The target was the antitoxin Xre/MbcA/ParS toxin-binding domain-containing protein from Paraburkholderia.

Target sequence: MSDPHMVQGARVRKSDASMLRAARRAVFEASDWLTAEQVTRIACPDASGSSVRPDCWNAEGQIFSVRYVQQDYFPAYGLNPERQFRPVAALADVLRVFDSTKDGWHLAYWFASVNSYLDGKRPLDLLATEPGRVIVAAQEEARGVWHG

Starting minibinder, 64 residues: MRLTPEQELQFRLMDEGFEDFLEEYEKNNPGFDSDNPTEAELEKAESLFEEIVFYYVEEWRRRQ

The two are predicted to dock like this:
């Protein structure tokens, strides 16, 4: 919503707000999103399980979240079911490439969008199976920001 | 992928209820133009509406 080039007090059209809500819905429809409680439950089904702390993983740059309707949601594609639903290792590398230039929603849009460096595939579909390609695609996205 | 029932409810309430909320908000906030709010005004109003939706969905979840 914020744009550093906007004049103070600039008006926002209702159609722009509606398009933002539609884009957020499309992100949630593109893949599964889990609250911190849900992540803890699947990662530690038997547990007194305080060791699974998705918010800490987020703070440490191992995963990201989006905030929607007063809750943080974590992408299932960023969690590895074969490693007790810990973050996919390559995700930290992608986040480091972007180095805080994208917030959670911008990251979510990027992962959900078809990408020409991935032959029209979405980064979210390739993160677990072809992580090197996803990292290169992130580097190309970030390079455009640096030079642009 | 399909939204969960909770997510579907959240998106439906946000999409269908926000305009009615803004009309009531305008009555209680002089100078707010619900048709053309500033970005800051819209963010504040949206955050307040999200809180309402959150508590409604919490109540709904408890009844499931």
């Amino acid at each position: 919503m914020s744009d550093p080039h906007m004049v103070q007090g600039a008006r926002v059209r209702k159609s722009d707000a509606s398009m933002l809500r539609a884009a957020r819905r499309a992100v949630f429809e593109a893949s599964d999103w889990l609250t911190a409680e849900q992540v803890t439950r699947i990662a530690c089904p038997d547990a007194s399980g305080s060791s699974v702390r998705p918010d800490c993983w987020n703070a440490e740059g191992q995963i990201f979240s989006v905030r929607y309707v007063q809750q943080d949601y974590f992408p299932a594609y960023g969690l590895n079911p074969e490693r007790q639903f810990r973050p996919v290792a390559a995700l930290a590398d992608v986040l480091r490439v972007f180095d805080s230039t994208k917030d959670g929603w911008h990251l979510a849009y990027w992962f959900a969008s078809v990408n020409s460096y991935l032959d029209g595939k979405r980064p979210l579909d390739l993160l677990a199976t072809e992580p090197g390609r996803v990292i290169v695609a992130a580097q190309e996205e970030a390079r455009g920001v640096w030079h642009g | 992928m399909r939204l969960t029932p909770e997510q579907e409810l959240q998106f439906r309430l946000m999409d269908e209820g926000f305009e009615d909320f803004l009309e009531e908000y305008e009555k209680n906030n002089p100078g707010f133009d619900s048709d053309n709010p500033t970005e800051a005004e819209l963010e504040k109003a949206e955050s307040l509406f999200e809180e309402i939706v959150f508590y409604y969905v919490e109540e709904w979840r408890r009844r499931q």

Every structure and effect on binding reported here came from computation, not experiment.

## Design 1

Binder glutamate 8 and phenylalanine 11 were mutated to tyrosine, and glutamate 50 to valine. Glu8 had formed a salt bridge with target Arg25, Phe11 had rested against target Arg24, Arg25, Phe28 and Tyr68, and Glu50 against target Val69 and Gln70. The effect on predicted binding was severely detrimental. No reliable complex emerged, and no single mutation could be blamed.

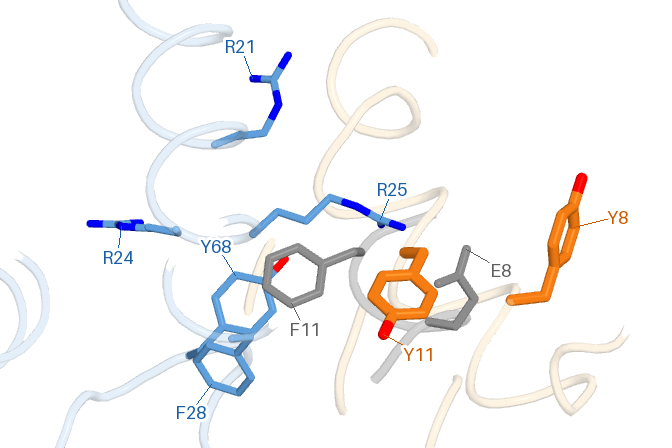
Phenylalanine 11 and glutamate 8 to tyrosine on the earlier pose (old side chains gray, new orange), with target Arg24, Arg25, Phe28 and Tyr68 (blue). Here and below, any dashes link polar atoms that lie close in one sampled model; only those that persist from model to model count as bonds in the text.

## Design 2

Binder phenylalanine 54, which lay against target Gln70 and Gln71, was mutated to tyrosine. The computed verdict was a roughly equivalent binder, and the starting design remained the incumbent. Tyrosine kept both contacts, suggesting that its hydroxyl added little.

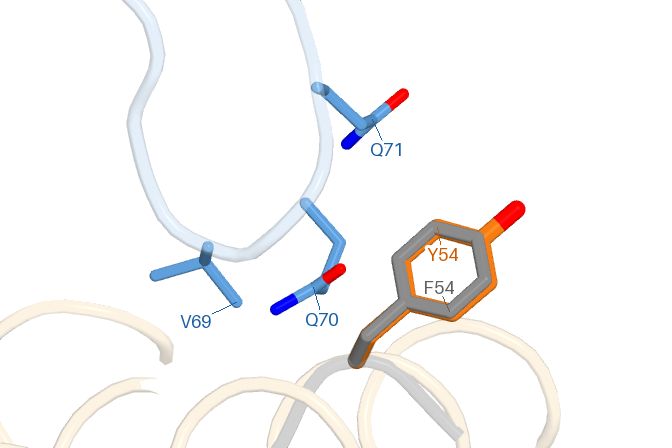
Phenylalanine 54 to tyrosine, with target Val69, Gln70 and Gln71.

## Design 3

Binder glutamate 8, the partner of target Arg25, was mutated to tryptophan, and threonine 38, a loop residue against target Gly9 and Arg11, to valine. Predicted affinity moved sharply downward. Trp8 only grazed target Arg25, while Val38 added target Gln8 to its contacts. Binder Met1 lost target Ala30, and binder Glu41 its salt bridge to target Arg11. The lost charge pairs may have outweighed the extra packing.

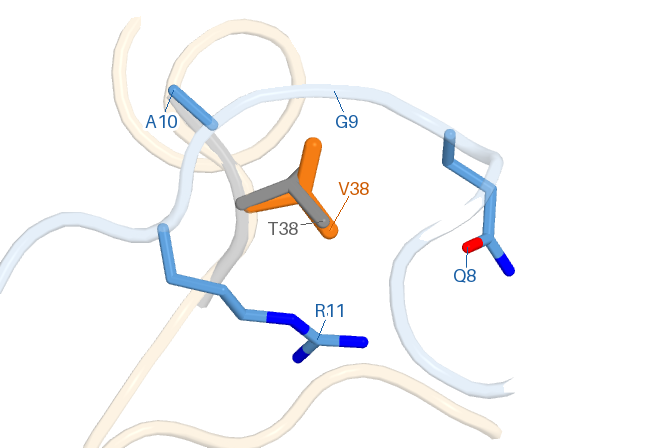
Threonine 38 to valine, with target Gln8, Gly9 and Arg11.

## Design 4

The binder was altered by glutamate 8 to arginine and phenylalanine 11 to tyrosine, both at positions contacting target Arg25. Its modelled grip was greatly loosened, and it could not be placed with confidence. Repulsion between the arginines was plausible, as was a poorly accommodated tyrosine hydroxyl.

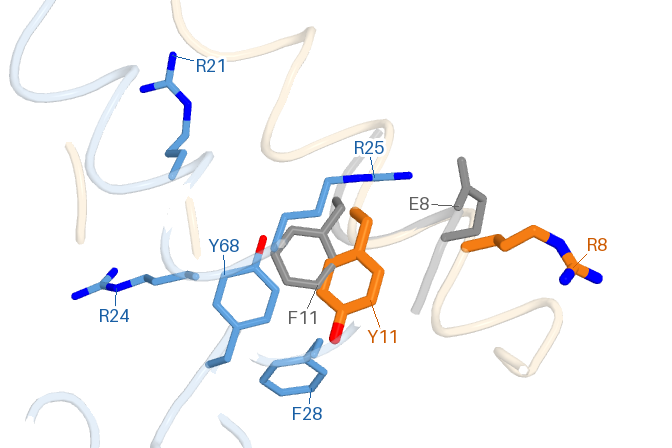
Phenylalanine 11 to tyrosine and glutamate 8 to arginine on the earlier pose, with target Arg24, Arg25 and Phe28.

## Design 5

Binder leucine 3 was mutated to phenylalanine, phenylalanine 11 to leucine and aspartate 15 to asparagine. The first two had shared target Arg25 and Phe28, and the third had paired with target Arg21. The variant was predicted to lose much of its affinity. No dependable arrangement was found, so altered packing could not be separated from lost charge.

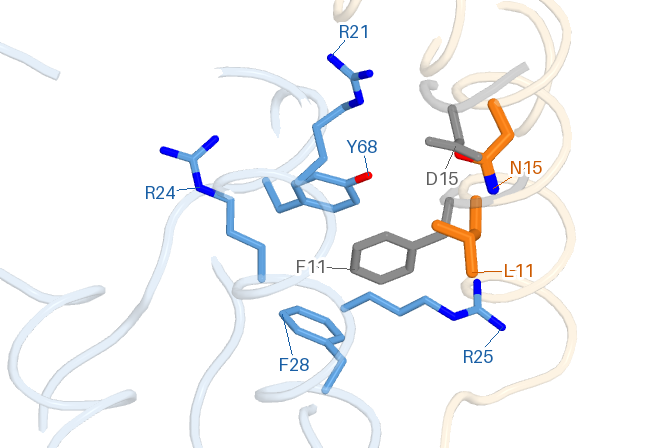
Phenylalanine 11 to leucine and aspartate 15 to asparagine on the earlier pose, with target Arg21, Arg25 and Phe28.

## Design 6

Binder leucine 3, nestled against target Arg25, Phe28 and Glu29, was mutated to lysine. The predicted effect was strongly detrimental, leaving the binding mode uncertain. Lysine probably sacrificed hydrophobic packing while bringing positive charge near target Arg25.

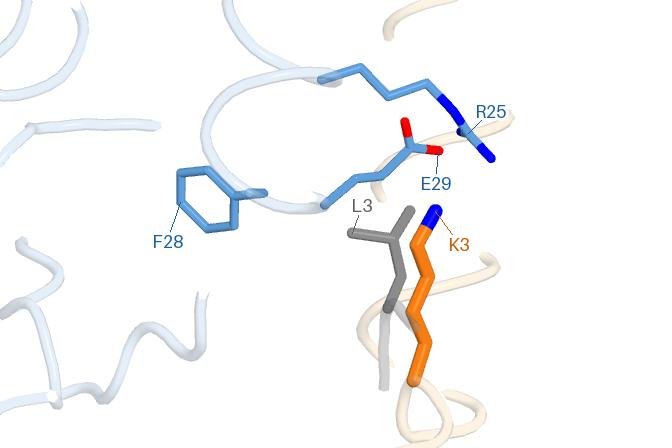
Leucine 3 to lysine on the earlier pose, with target Arg25, Phe28 and Glu29.

## Design 7

Aspartate 15, in the binder's first helix and salt-bridged to target Arg21, was mutated to tyrosine. The computed verdict was a badly impaired binder with no trustworthy placement. A bulky neutral ring presumably could not replace the charge pair.

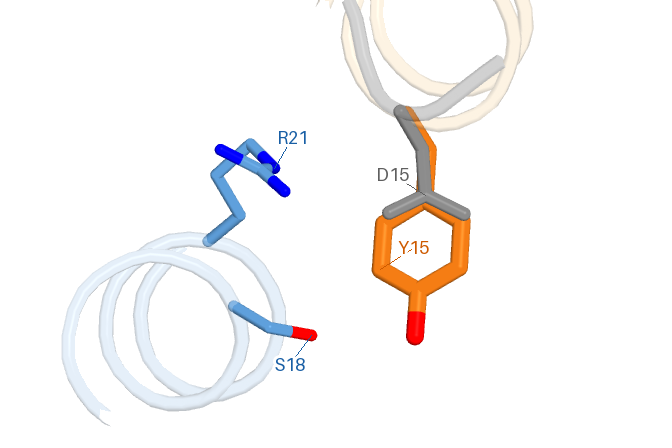
Aspartate 15 to tyrosine, with target Ser18 and Arg21.

## Design 8

Binder phenylalanine 11 was mutated to methionine, and glutamates 43 and 51 to isoleucine. Phe11 had occupied the patch around target Phe28, Glu43 had lacked a steady partner, and Glu51 had brushed target Gln70. Expected affinity fell steeply, and the complex was poorly defined. Loss of the aromatic ring seemed the likeliest cause, although it was not isolated.

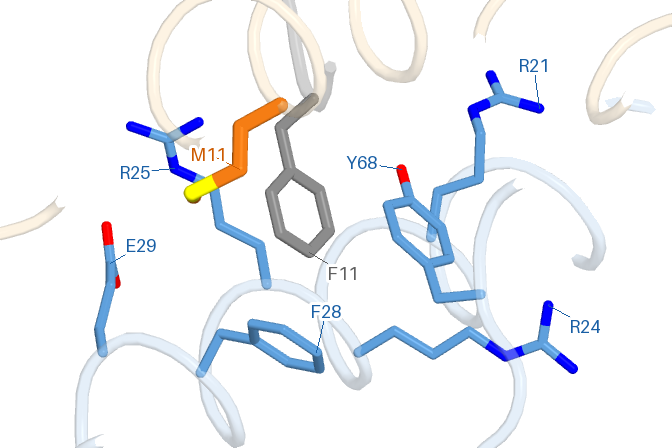
Phenylalanine 11 to methionine on the earlier pose, with target Arg24, Arg25, Phe28 and Tyr68.

## Design 9

Leucine 42, in the binder's second helix and against target Val12, was mutated to phenylalanine. The modelled grip was tightened, and this design became the incumbent. The ring retained target Val12 and reached target Ala17, probably filling a hydrophobic patch more fully, although binder Glu41 lost its salt bridge to target Arg11.

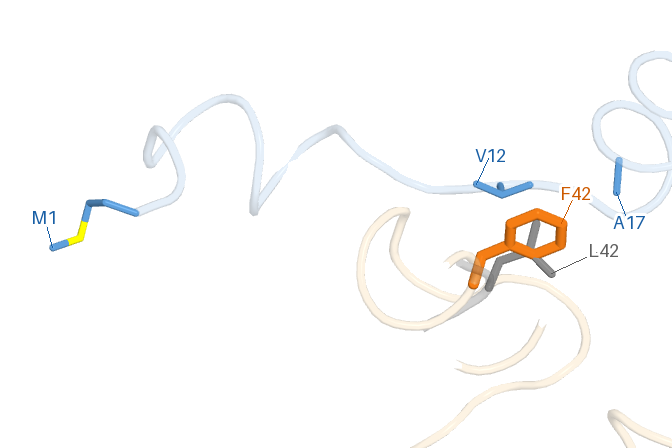
Leucine 42 to phenylalanine, with target Met1, Val12 and Ala17.

## Design 10

Binder glutamine 7 was mutated to histidine, glutamate 8 to valine and phenylalanine 11 to tryptophan. Gln7 had touched target Phe28 and hydrogen-bonded to the backbone of target Trp33, while the other two had both engaged target Arg25. The variant suffered a large loss of predicted affinity. No credible docking remained, perhaps because neighboring anchors were disturbed together.

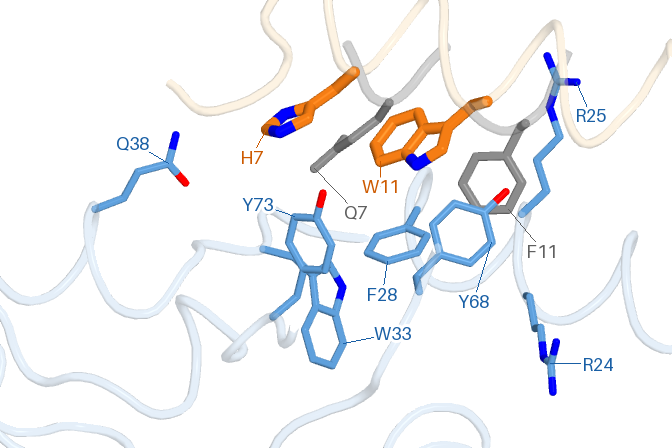
Phenylalanine 11 to tryptophan and glutamine 7 to histidine, with target Arg25, Phe28 and Trp33.

## Design 11

Binder glutamate 50, which contacted target Val69 and hydrogen-bonded to target Gln70, was mutated to glutamine. The predicted effect was about neutral, and the incumbent stayed. Gln50 gave up target Gln70 but bonded to the backbone of target Val69, a residue now touched by binder Phe54 instead of Met14. These exchanges apparently balanced.

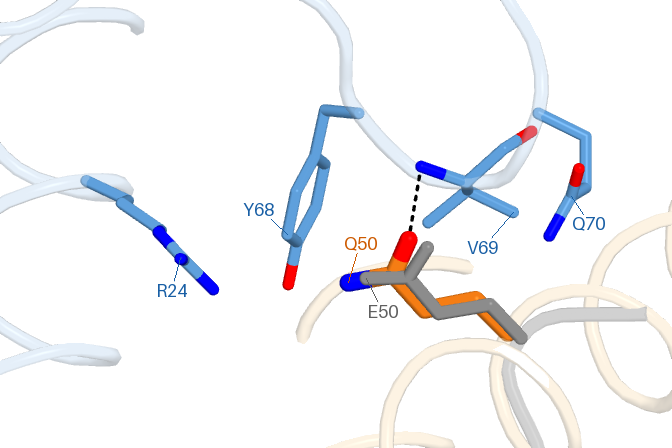
Glutamate 50 to glutamine, with target Val69 and Gln70.

## Design 12

Binder glutamate 19, in marginal contact with target Lys14, was mutated to valine, and glutamate 46, salt-bridged to target Arg24, to aspartate. The computed verdict was a much weaker binder. Neither new residue held a steady contact, although binder Glu50 gained a hydrogen bond to the backbone of target Val69. Weaker attraction to this basic surface may have contributed, but neither mutation was tested alone.

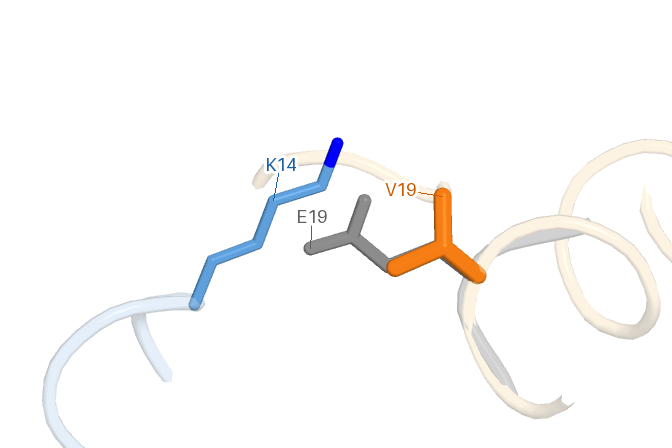
Glutamate 19 to valine, with target Lys14.

## Design 13

Binder methionine 1 was mutated to serine and glutamate 19 to aspartate. In the incumbent, the former only skimmed target Glu29, Ser31 and Asp32, and the latter target Lys14. Predicted affinity moved upward, and both mutations were carried forward with Phe42.

Ser1 hydrogen-bonded to target Glu29, while Asp19 lightly touched target Lys14 and Arg21. Binder Arg2 gained a backbone hydrogen bond to target Glu29 and a salt bridge to target Asp32. A better-seated N terminus was one possible explanation, though the gain belonged to the pair.

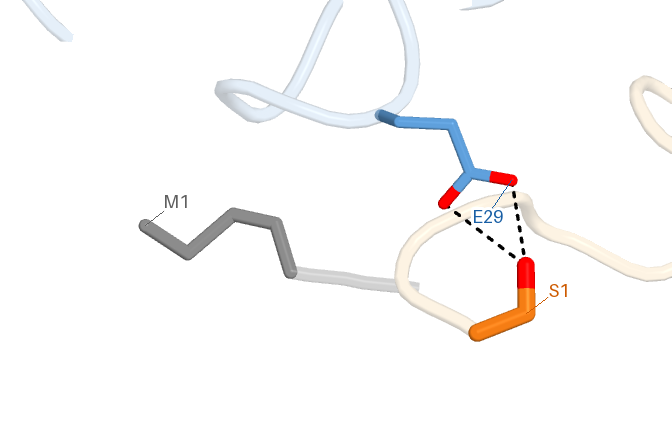
Methionine 1 to serine, with target Glu29 and the old binder laid onto the new pose.

## Design 14

Binder arginine 2, which engaged target Glu29, Ser31 and Asp32, was mutated to lysine, and phenylalanine 54, against target Gln70 and Gln71, to tyrosine. The modelled grip was markedly loosened. The binder sat differently, with Lys2 unengaged and Tyr54 touching target Ser113 and hydrogen-bonding to the backbone of target Val114. The contacts did not explain why such conservative mutations displaced it.

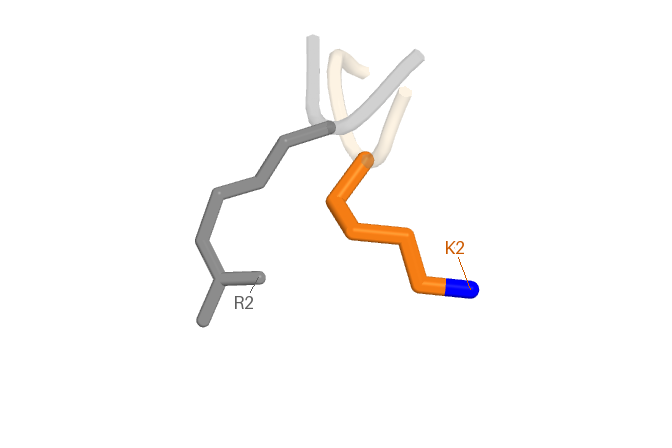
Arginine 2 to lysine, with the old binder laid onto the new pose and no target residue near enough to draw.

## Design 15

Binder glutamates 6 and 41 were mutated to valine, and aspartate 35 to glutamate. Glu6 had grazed target Gln71 and Tyr73, Glu41 had no lasting contact, and Asp35 had paired with target Lys14. The variant was predicted to lose affinity heavily. The binder shifted, none of the new residues held the target steadily, and binder Ser1, Arg2 and Asn36 lost contacts. The broken salt bridge or reduced negative charge may have been responsible.

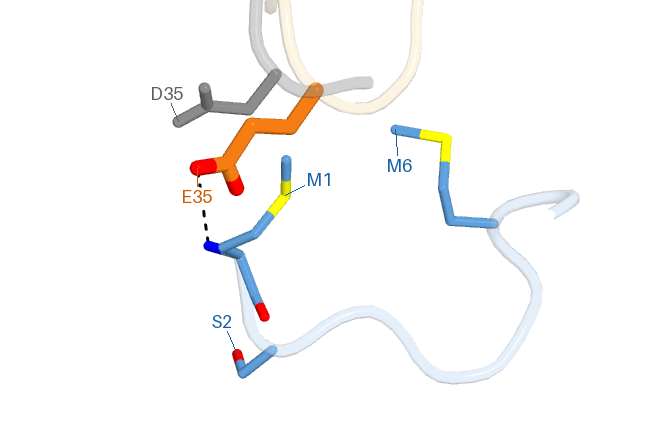
Aspartate 35 to glutamate, with target Met1, Ser2 and Met6 and the old binder laid onto the new pose.

## Design 16

Binder arginine 2 was mutated to lysine, phenylalanine 18 to glutamine and glutamate 46 to aspartate. Arg2 had held target Glu29, Ser31 and Asp32, Phe18 had scarcely reached target Arg21, and Glu46 had paired with target Arg24. The effect on predicted binding was favorable, and all three entered the incumbent.

Lys2 and Asp46 made no steady contacts, but target Arg21 gained a hydrogen bond with binder Gln18 and a salt bridge with binder Asp19. Binder Ser1 traded a hydrogen bond to target Glu29 for one to target Asp32 and touched target Ser31. The polar network around Arg21 plausibly helped. The other two mutations had appeared in much poorer designs, so their effects may have depended on context.

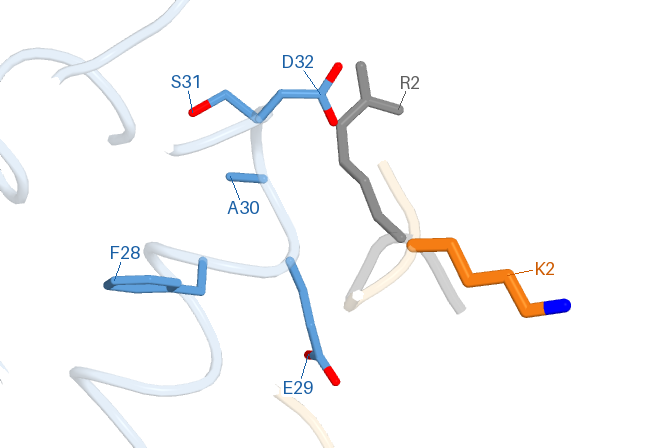
Arginine 2 to lysine, with target Glu29, Ser31 and Asp32.

## Design 17

Binder serine 1 was mutated to aspartate, aspartate 35 to leucine and glutamate 51 to alanine. Ser1 had bonded to target Glu29 and Asp32, Asp35 had paired with target Lys14, and Glu51 had brushed target Gln70. The computed verdict was an impaired binder. In a different orientation, Asp1 and Leu35 lacked stable partners, and Ala51 just reached target His106 and Tyr109. Repulsion between acids at the terminus and the lost salt bridge were both possible causes.

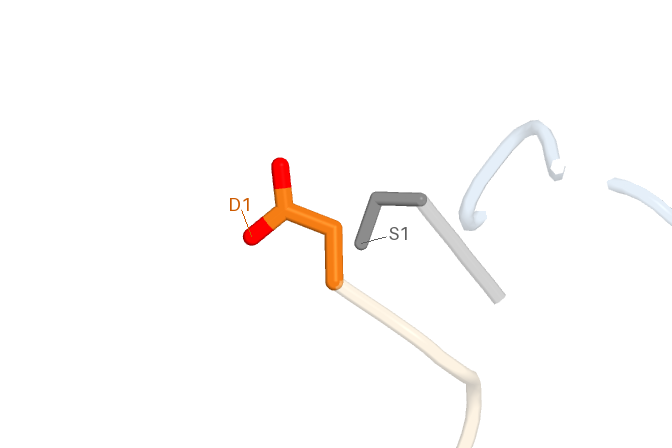
Serine 1 to aspartate, with the old binder laid onto the new pose and no target residue near enough to draw.

## Design 18

Binder asparagine 36, which leaned on target Arg11 and hydrogen-bonded to it through its own backbone, was mutated to glutamine. Predicted affinity dropped sharply. The binder docked differently, with no persistent contact from Gln36. The extra methylene may have disturbed the loop's geometry.

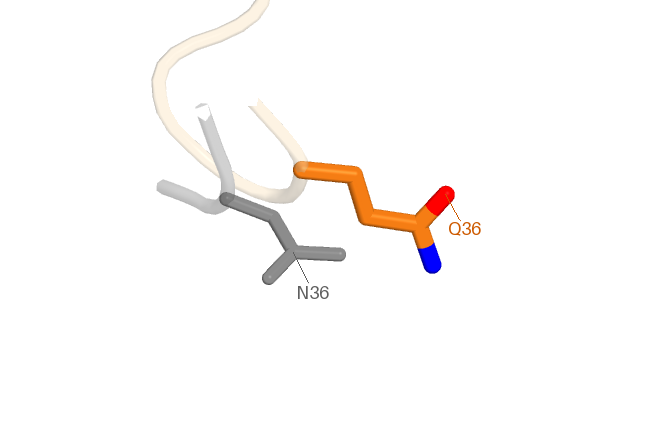
Asparagine 36 to glutamine, with the old binder laid onto the new pose and no target residue near enough to draw.

## Final design and target preferences

Design 16 was the best overall, with a confidently modelled interface and far better predicted binding than the start. It carried methionine 1 to serine, arginine 2 to lysine, phenylalanine 18 to glutamine, glutamate 19 to aspartate, leucine 42 to phenylalanine and glutamate 46 to aspartate.

Final sequence: SKLTPEQELQFRLMDEGQDDFLEEYEKNNPGFDSDNPTEAEFEKADSLFEEIVFYYVEEWRRRQ

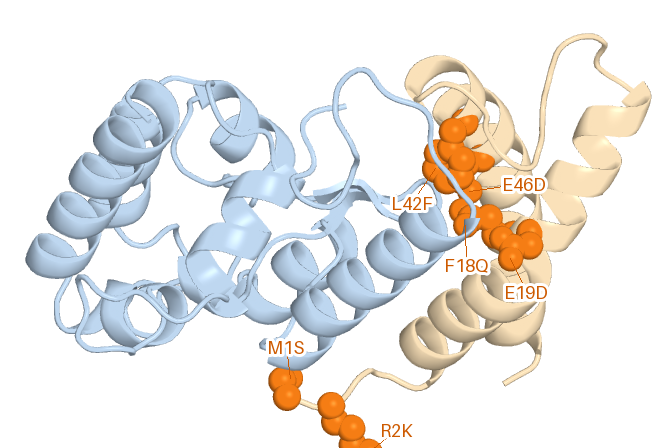
The final complex, with the target pale blue, the binder pale orange and side chains differing from the start as orange spheres.

The predictions favored hydrophobic anchors surrounded by acidic and polar residues. Binder Leu3 and Phe11 covered the patch around target Phe28, and binder Phe42 met target Met6, Val12 and Ala17. Acids at binder positions 8, 15, 19, 23 and 35 paired with target Arg25, Arg21 and Lys14, while glutamines at 7, 10 and 18 and serine at 1 supplied hydrogen bonds. Near target Val69 and Gln70, binder positions 50 and 54 each tolerated a lone conservative mutation without gain.

The predictions argued most directly against lysine at binder position 3, tyrosine at 15 and glutamine at 36. Every design replacing binder Glu8, Phe11 or Asp35 also fared worse, which favored keeping them, although none was mutated alone.